# Reviewing a minibinder interface on Salmonella chorismate mutase

A phenylalanine stood at the center of this helical site, its ring covered by the second and third helices of an 86-residue minibinder. The target was the chorismate mutase domain of the monofunctional chorismate mutase from Salmonella typhimurium. All structures were computer models, and all binding effects were predicted from them rather than measured.

Target sequence: DSVTSVSLGALLTALNERMLLMKDVAAYKMKHHLPIEDFTREQNVFAEAEEEAKNNGLDPHSITPFIRSLMDASKAIQYRYL

Starting binder: MSALEKLSEAFRAKLREAREAGIDLSEEEYFSPLVDKAEEFVEYLIDKGMSPEAAIKFVKKTLDFLAREDAKQTSPENLNSGKSFN

Modelled complex:
Amino acid sequence: DSVTSVSLGALLTALNERMLLMKDVAAYKMKHHLPIEDFTREQNVFAEAEEEAKNNGLDPHSITPFIRSLMDASKAIQYRYL
Amino acid sequence: MSALEKLSEAFRAKLREAREAGIDLSEEEYFSPLVDKAEEFVEYLIDKGMSPEAAIKFVKKTLDFLAREDAKQTSPENLNSGKSFN
Repeated sequence: DSVTSVSLGALLTALNERMLLMKDVAAYKMKHHLPIEDFTREQNVFAEAEEEAKNNGLDPHSITPFIRSLMDASKAIQYRYL
Repeated sequence: MSALEKLSEAFRAKLREAREAGIDLSEEEYFSPLVDKAEEFVEYLIDKGMSPEAAIKFVKKTLDFLAREDAKQTSPENLNSGKSFN
């Protein structure tokens, strides 16, 4: 229905906008001599997302493949712009 | 058709709308597979008892969380300003 359609549109827009922003993130990291990958930060992101899944009654690891796919794509895009 | 089939068609319809509207999909090779992953996760959540609306919003909330974490990477004054996942 129209409510689900609006929410789905917002989801797809957010996904696309995040992917398009990665060029700017890469440029910032390049300027400031920051690595594209930060294992500790990434592990903290996974841990926080898994805790949120748990708090919603889900298997904490159910969110992991989605987060990993997002992070892998983000890093791949950033590496292209080095 | 089943509720899941209707959802899958809604994903495809929304993606078609974006392409027809000329939305910048310059990172398309990464976007399309991620749409598939988002749909998989939404379907998983529905299977676990969430309404379609709640499932879609949870997945978007996950994306918003990642956007905030990305912002921390590009703004030193925001490194410790982060909200939790929510």

Each variant was built on the parent sequence, meaning the best design up to that point, and compared with it.

## The hydrophobic center and its rim

The first variant was F11L/F58V/E69L. Binder F11 had rested on target L8 and L12, F58 on target E52, N56, L58 and I63, and E69 on target V45, near the like-charged E48. After these replacements, the binder was predicted to bind more loosely, and they were dropped. The smaller side chains at 11 and 58 scarcely reached the target, while binder L69 lay against target E48. Lost aromatic packing probably outweighed any relief of repulsion, though no replacement was isolated.

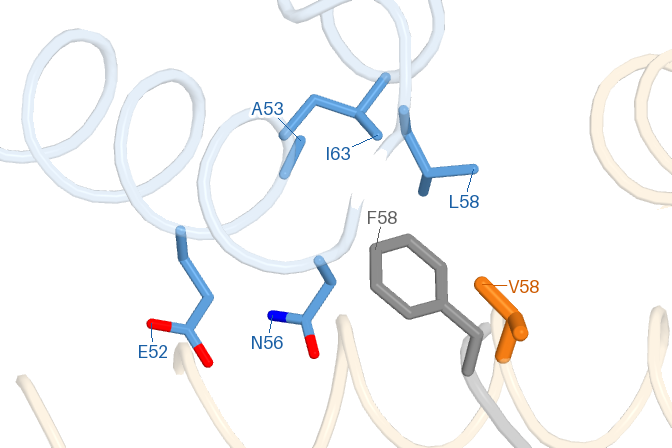
F58V is shown with the old side chain gray, the new one orange, and target E52, A53, N56, L58 and I63 blue. Dashes in these pictures mark polar contacts in a single prediction; only those that persist from model to model count as bonds in the text.

L34Q changed a second-helix leucine that had touched target L15, M19, S69, L70 and A73. In the model it appeared to enhance binding slightly, and it entered the parent sequence. Glutamine kept all those neighbors except S69, suggesting that a long polar side chain could fill this space. The gain may have arisen elsewhere, as binder D70 formed a salt bridge and Q73 a hydrogen bond with target R41.

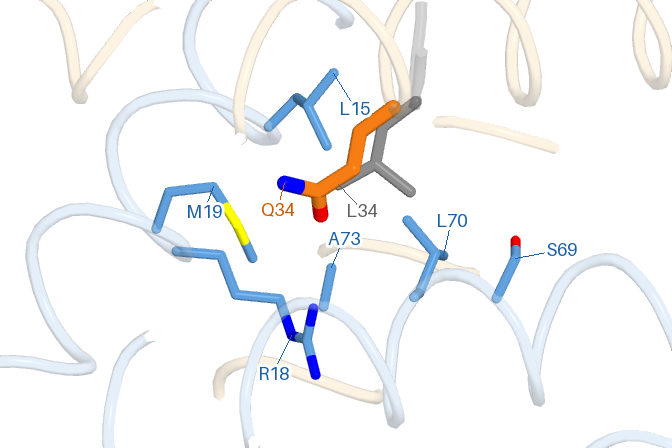
L34Q is shown among target L15, R18, M19, S69, L70 and A73.

## The connecting loop and the helix faces

D24N removed a charge from the loop after the binder's first helix, where D24 had touched target L20 and made a backbone hydrogen bond to target N16. It seemed to leave predicted affinity intact and was not kept. Asparagine bonded with target N16 and reached M19, but the loss of a salt bridge between binder E27 and target R80 may have offset this.

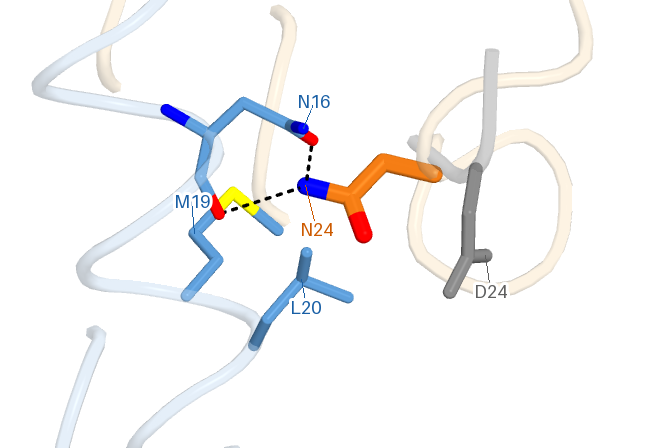
D24N is shown near target N16, M19 and L20, with the old binder overlaid on the new pose.

L25T/Y44S/F65I altered residues that had contacted, respectively, target N16, S62, and the pair V45 and E48. This variant was expected to bind about as well as the parent sequence, which was retained. Binder T25 and S44 made no stable contact, while I65 settled against target E48, A49 and E52. Either the lost contacts mattered little or the new packing compensated.

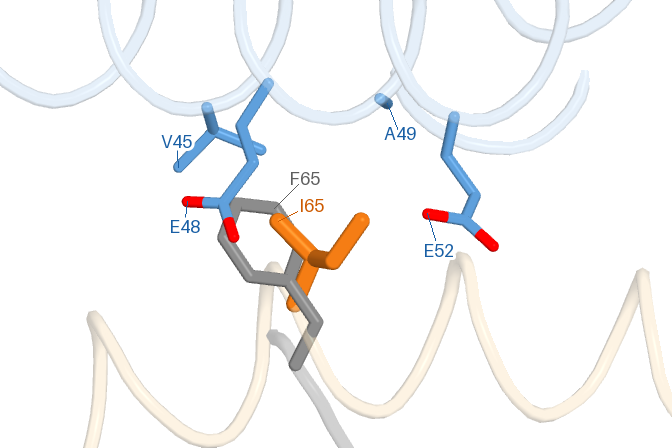
F65I is shown beside target V45, E48, A49 and E52.

In A38I/T74V, the second-helix alanine had faced the central phenylalanine, target F66, and the third-helix threonine had touched target V25 and Y28. With these replacements, the complex was predicted to form as readily as before, and neither was adopted. Binder I38 also reached target L11 and L15, and V74 kept the threonine's partners. Lost contacts with target R80 may have cancelled the added burial.

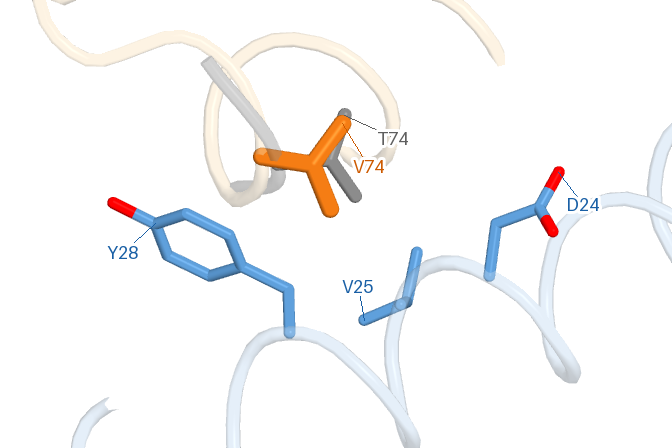
T74V is shown with target D24, V25 and Y28.

## Along the third helix

Y44I/E53S/F58E replaced the tyrosine on target S62, the glutamate on target V3, and the phenylalanine among target E52, N56, L58 and I63. Afterward the binder was expected to hold less tightly, so the parent sequence stayed. Binder S53 still met target V3, but I44 and E58 only grazed the surface. A carboxylate probably suited the partly hydrophobic, partly acidic patch poorly, although the other replacements could have contributed.

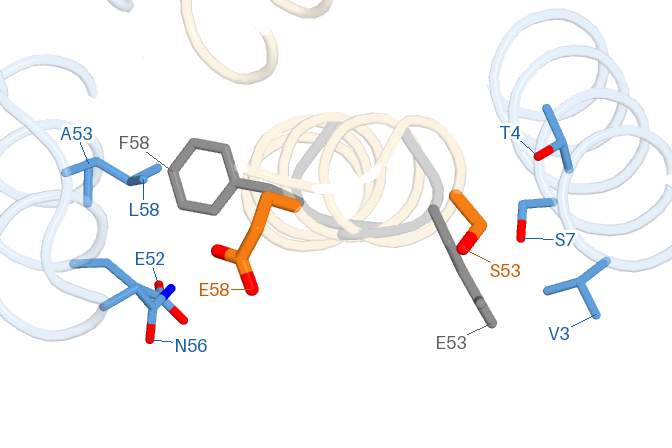
F58E and E53S are shown with target V3, T4, S7, E52, A53, N56 and L58.

In I56K/T74I, binder I56 had lain against target S7, L8 and L11, and T74 against target V25 and Y28. As modeled, the pair appeared to impair binding and was discarded. Lysine contacted target V6, L8 and L11, while isoleucine added target D24. Placing a charge against leucines was a plausible cost, since lysine gives up water reluctantly, but the extra bulk at 74 could not be excluded.

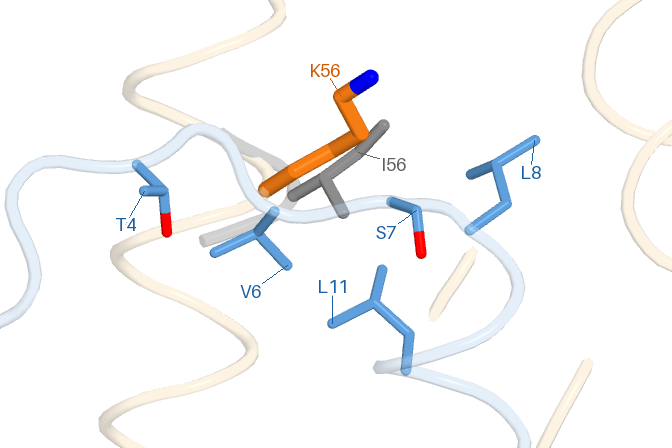
I56K is shown against target T4, V6, S7, L8 and L11.

T62Y/Q73F/T74V changed the threonine on target F66, the glutamine hydrogen-bonded to target K29 and R41, and the threonine on target V25 and Y28. The combination seemed to leave computed affinity unchanged and was set aside. Binder Y62 stayed on target F66 and bonded to the backbone of A49 and A53. Binder F73 spread onto target Y28 and L34, and V74 shifted toward target L21 and D24. The broader packing may only have repaid the lost glutamine bonds and the salt bridge lost at target R80.

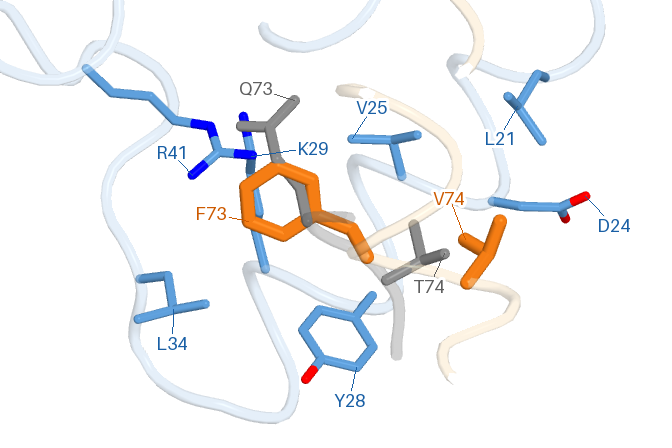
Q73F and T74V are shown with target L21, D24, V25, Y28, K29, L34 and R41.

T62L/T74Y/F85M changed the same threonines, along with a tail phenylalanine that had no lasting contact in the parent sequence. The variant was predicted to bind less avidly and was not carried forward. Binder L62 left target F66 for A49, E52 and I63, Y74 added target L21, and M85 stayed free. Reduced cover over target F66 or crowding at binder position 74 might have explained the decline.

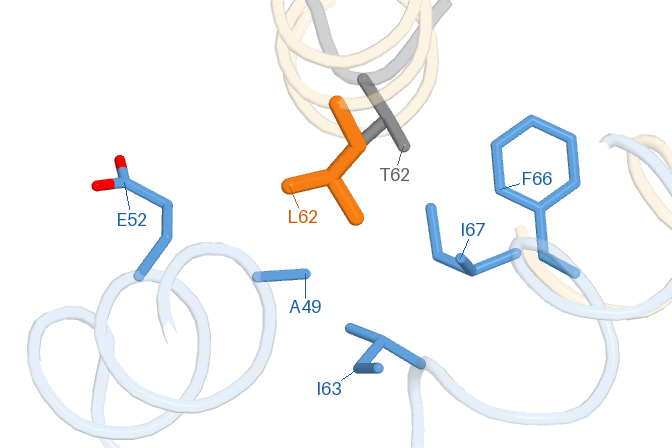
T62L is shown among target A49, E52, I63, F66 and I67.

## The second helix and its surroundings

E28D/I46V shortened two second-helix residues, neither in regular contact with the target. With both replaced, the complex was predicted to form slightly more readily, and they joined L34Q in the parent sequence. The new side chains also stayed clear of the target, so the contacts did not explain the gain.

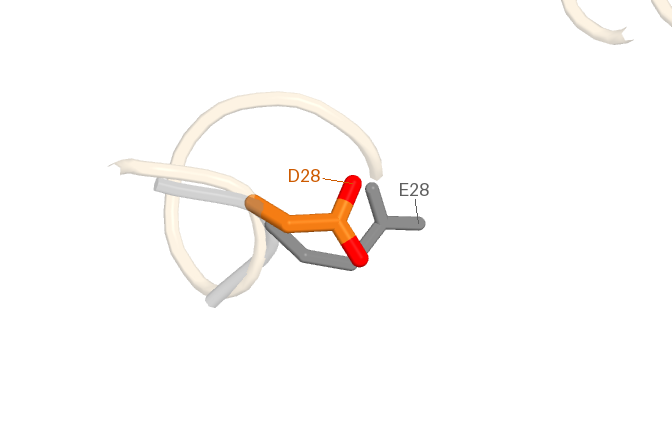
E28D is shown with no target residue near enough to draw.

In I23E/D24N/L63V, loop residue I23 had brushed target N16, D24 had made a backbone hydrogen bond to it, and third-helix L63 had sat among target L11, A14, L15 and L70. After the change, the binder was expected to bind as before, and the parent sequence stood. Binder E23 skimmed target T13, N24 kept the backbone bond, and V63 touched target A14, L15 and F66. Valine apparently exchanged one set of hydrophobic contacts for another.

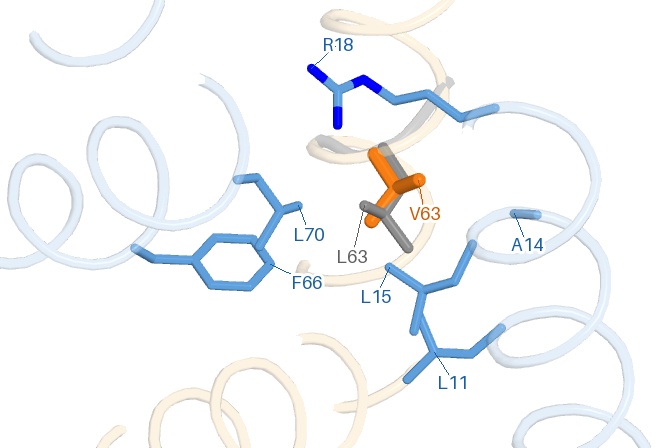
L63V is shown with target L11, A14, L15, R18, F66 and L70.

Y30F removed the hydroxyl from a second-helix ring lying on target A76, I77 and R80. In the model it appeared to leave binding unaffected, and tyrosine was retained. Phenylalanine met the same residues, implying that the ring supplied the packing and the hydroxyl added little.

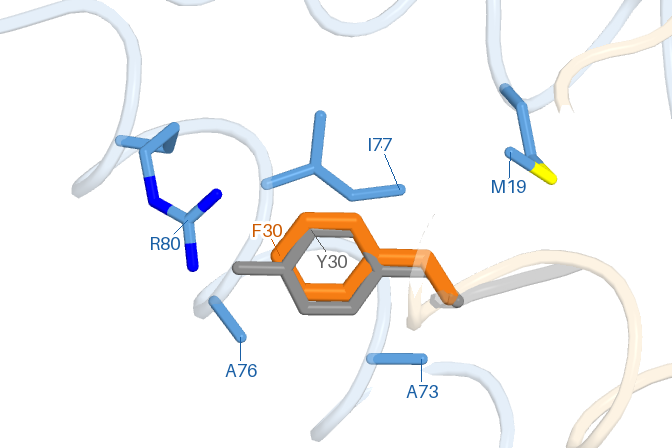
Y30F is shown beside target M19, A73, A76, I77 and R80.

In E27L/F31L/Y44K, loop residue E27 had touched target M19 and hydrogen-bonded to Y81, binder F31 had covered target L15, N16 and M19, and binder Y44 had met target S62. The replacements seemed to preserve predicted affinity and were not kept. Binder L27 spread across target M19, L20, K23, I77 and Y81, whereas L31 retained only target M19 and K44 lost contact. Gains in the loop may have balanced losses along the helix.

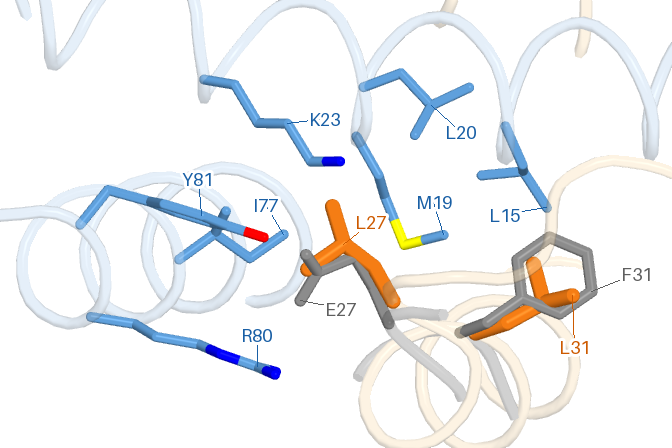
E27L and F31L are shown with target L15, M19, L20, K23, I77, R80 and Y81.

D24N/E43L/L63V revisited the aspartate bonded to target N16 and the leucine among target L11, A14, L15 and L70, and also replaced a second-helix glutamate lying off the interface. This variant was predicted to bind more avidly than the parent sequence and took its place. Binder N24 only brushed target N16, L43 made no stable contact, and V63 again met target A14, L15 and F66. Since D24N and L63V had brought no gain alongside I23E, the difference presumably lay in adding L43 or keeping I23. The contacts did not reveal why.

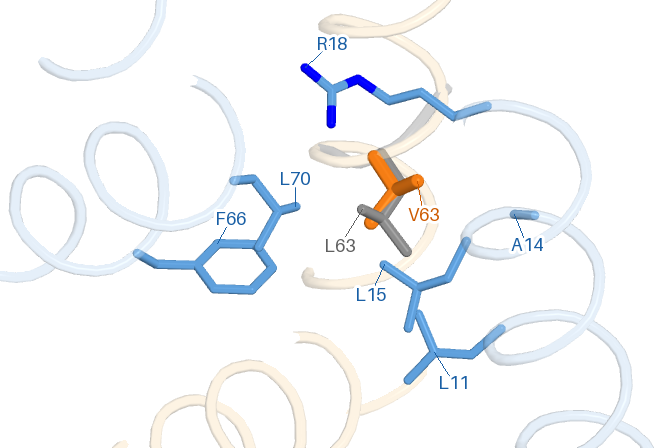
L63V is shown in this variant amid target L11, A14, L15, R18, F66 and L70.

## The whole interface

The best design overall carried D24N/E28D/L34Q/E43L/I46V/L63V and was predicted to bind far better than the starting binder.

Final sequence: MSALEKLSEAFRAKLREAREAGINLSEDEYFSPQVDKAEEFVLYLVDKGMSPEAAIKFVKKTVDFLAREDAKQTSPENLNSGKSFN

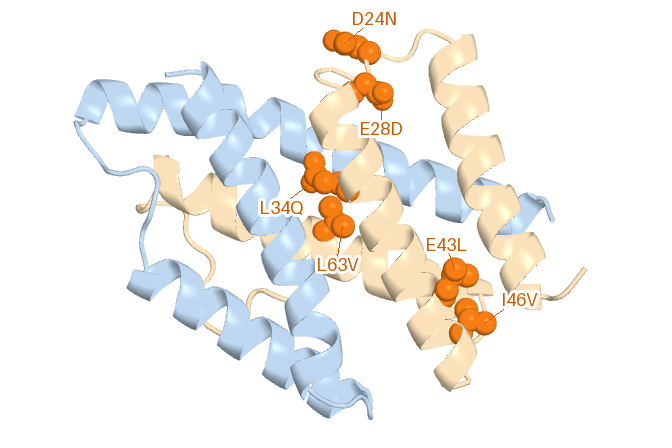
The final complex is shown with the target pale blue, the binder pale orange, and side chains that differ from the start as orange spheres.

The predictions favored a largely hydrophobic center, with binder A38, F41, V59, T62 and V63 around target F66. They also favored keeping aromatic F11 and aliphatic I56 on target L8 and L11, and aromatic F58 on target L58 and I63, although that evidence came from combined replacements. Complementary charges lined the edges, pairing binder E29 with target R80, K61 with target E52, and D70 with target R18 and R41.

On the binder, glutamine was slightly preferred to leucine at 34, either aromatic ring served at 30, and valine was tolerated at 74. Positions off the interface deserved attention too, since replacements at 28, 43 and 46 accompanied predicted gains. The changes to avoid, each seen only in combination, were shrinking the rings at 11 and 58, placing charge at 56 or 58, and putting leucine at 62 or a bulkier side chain at 74.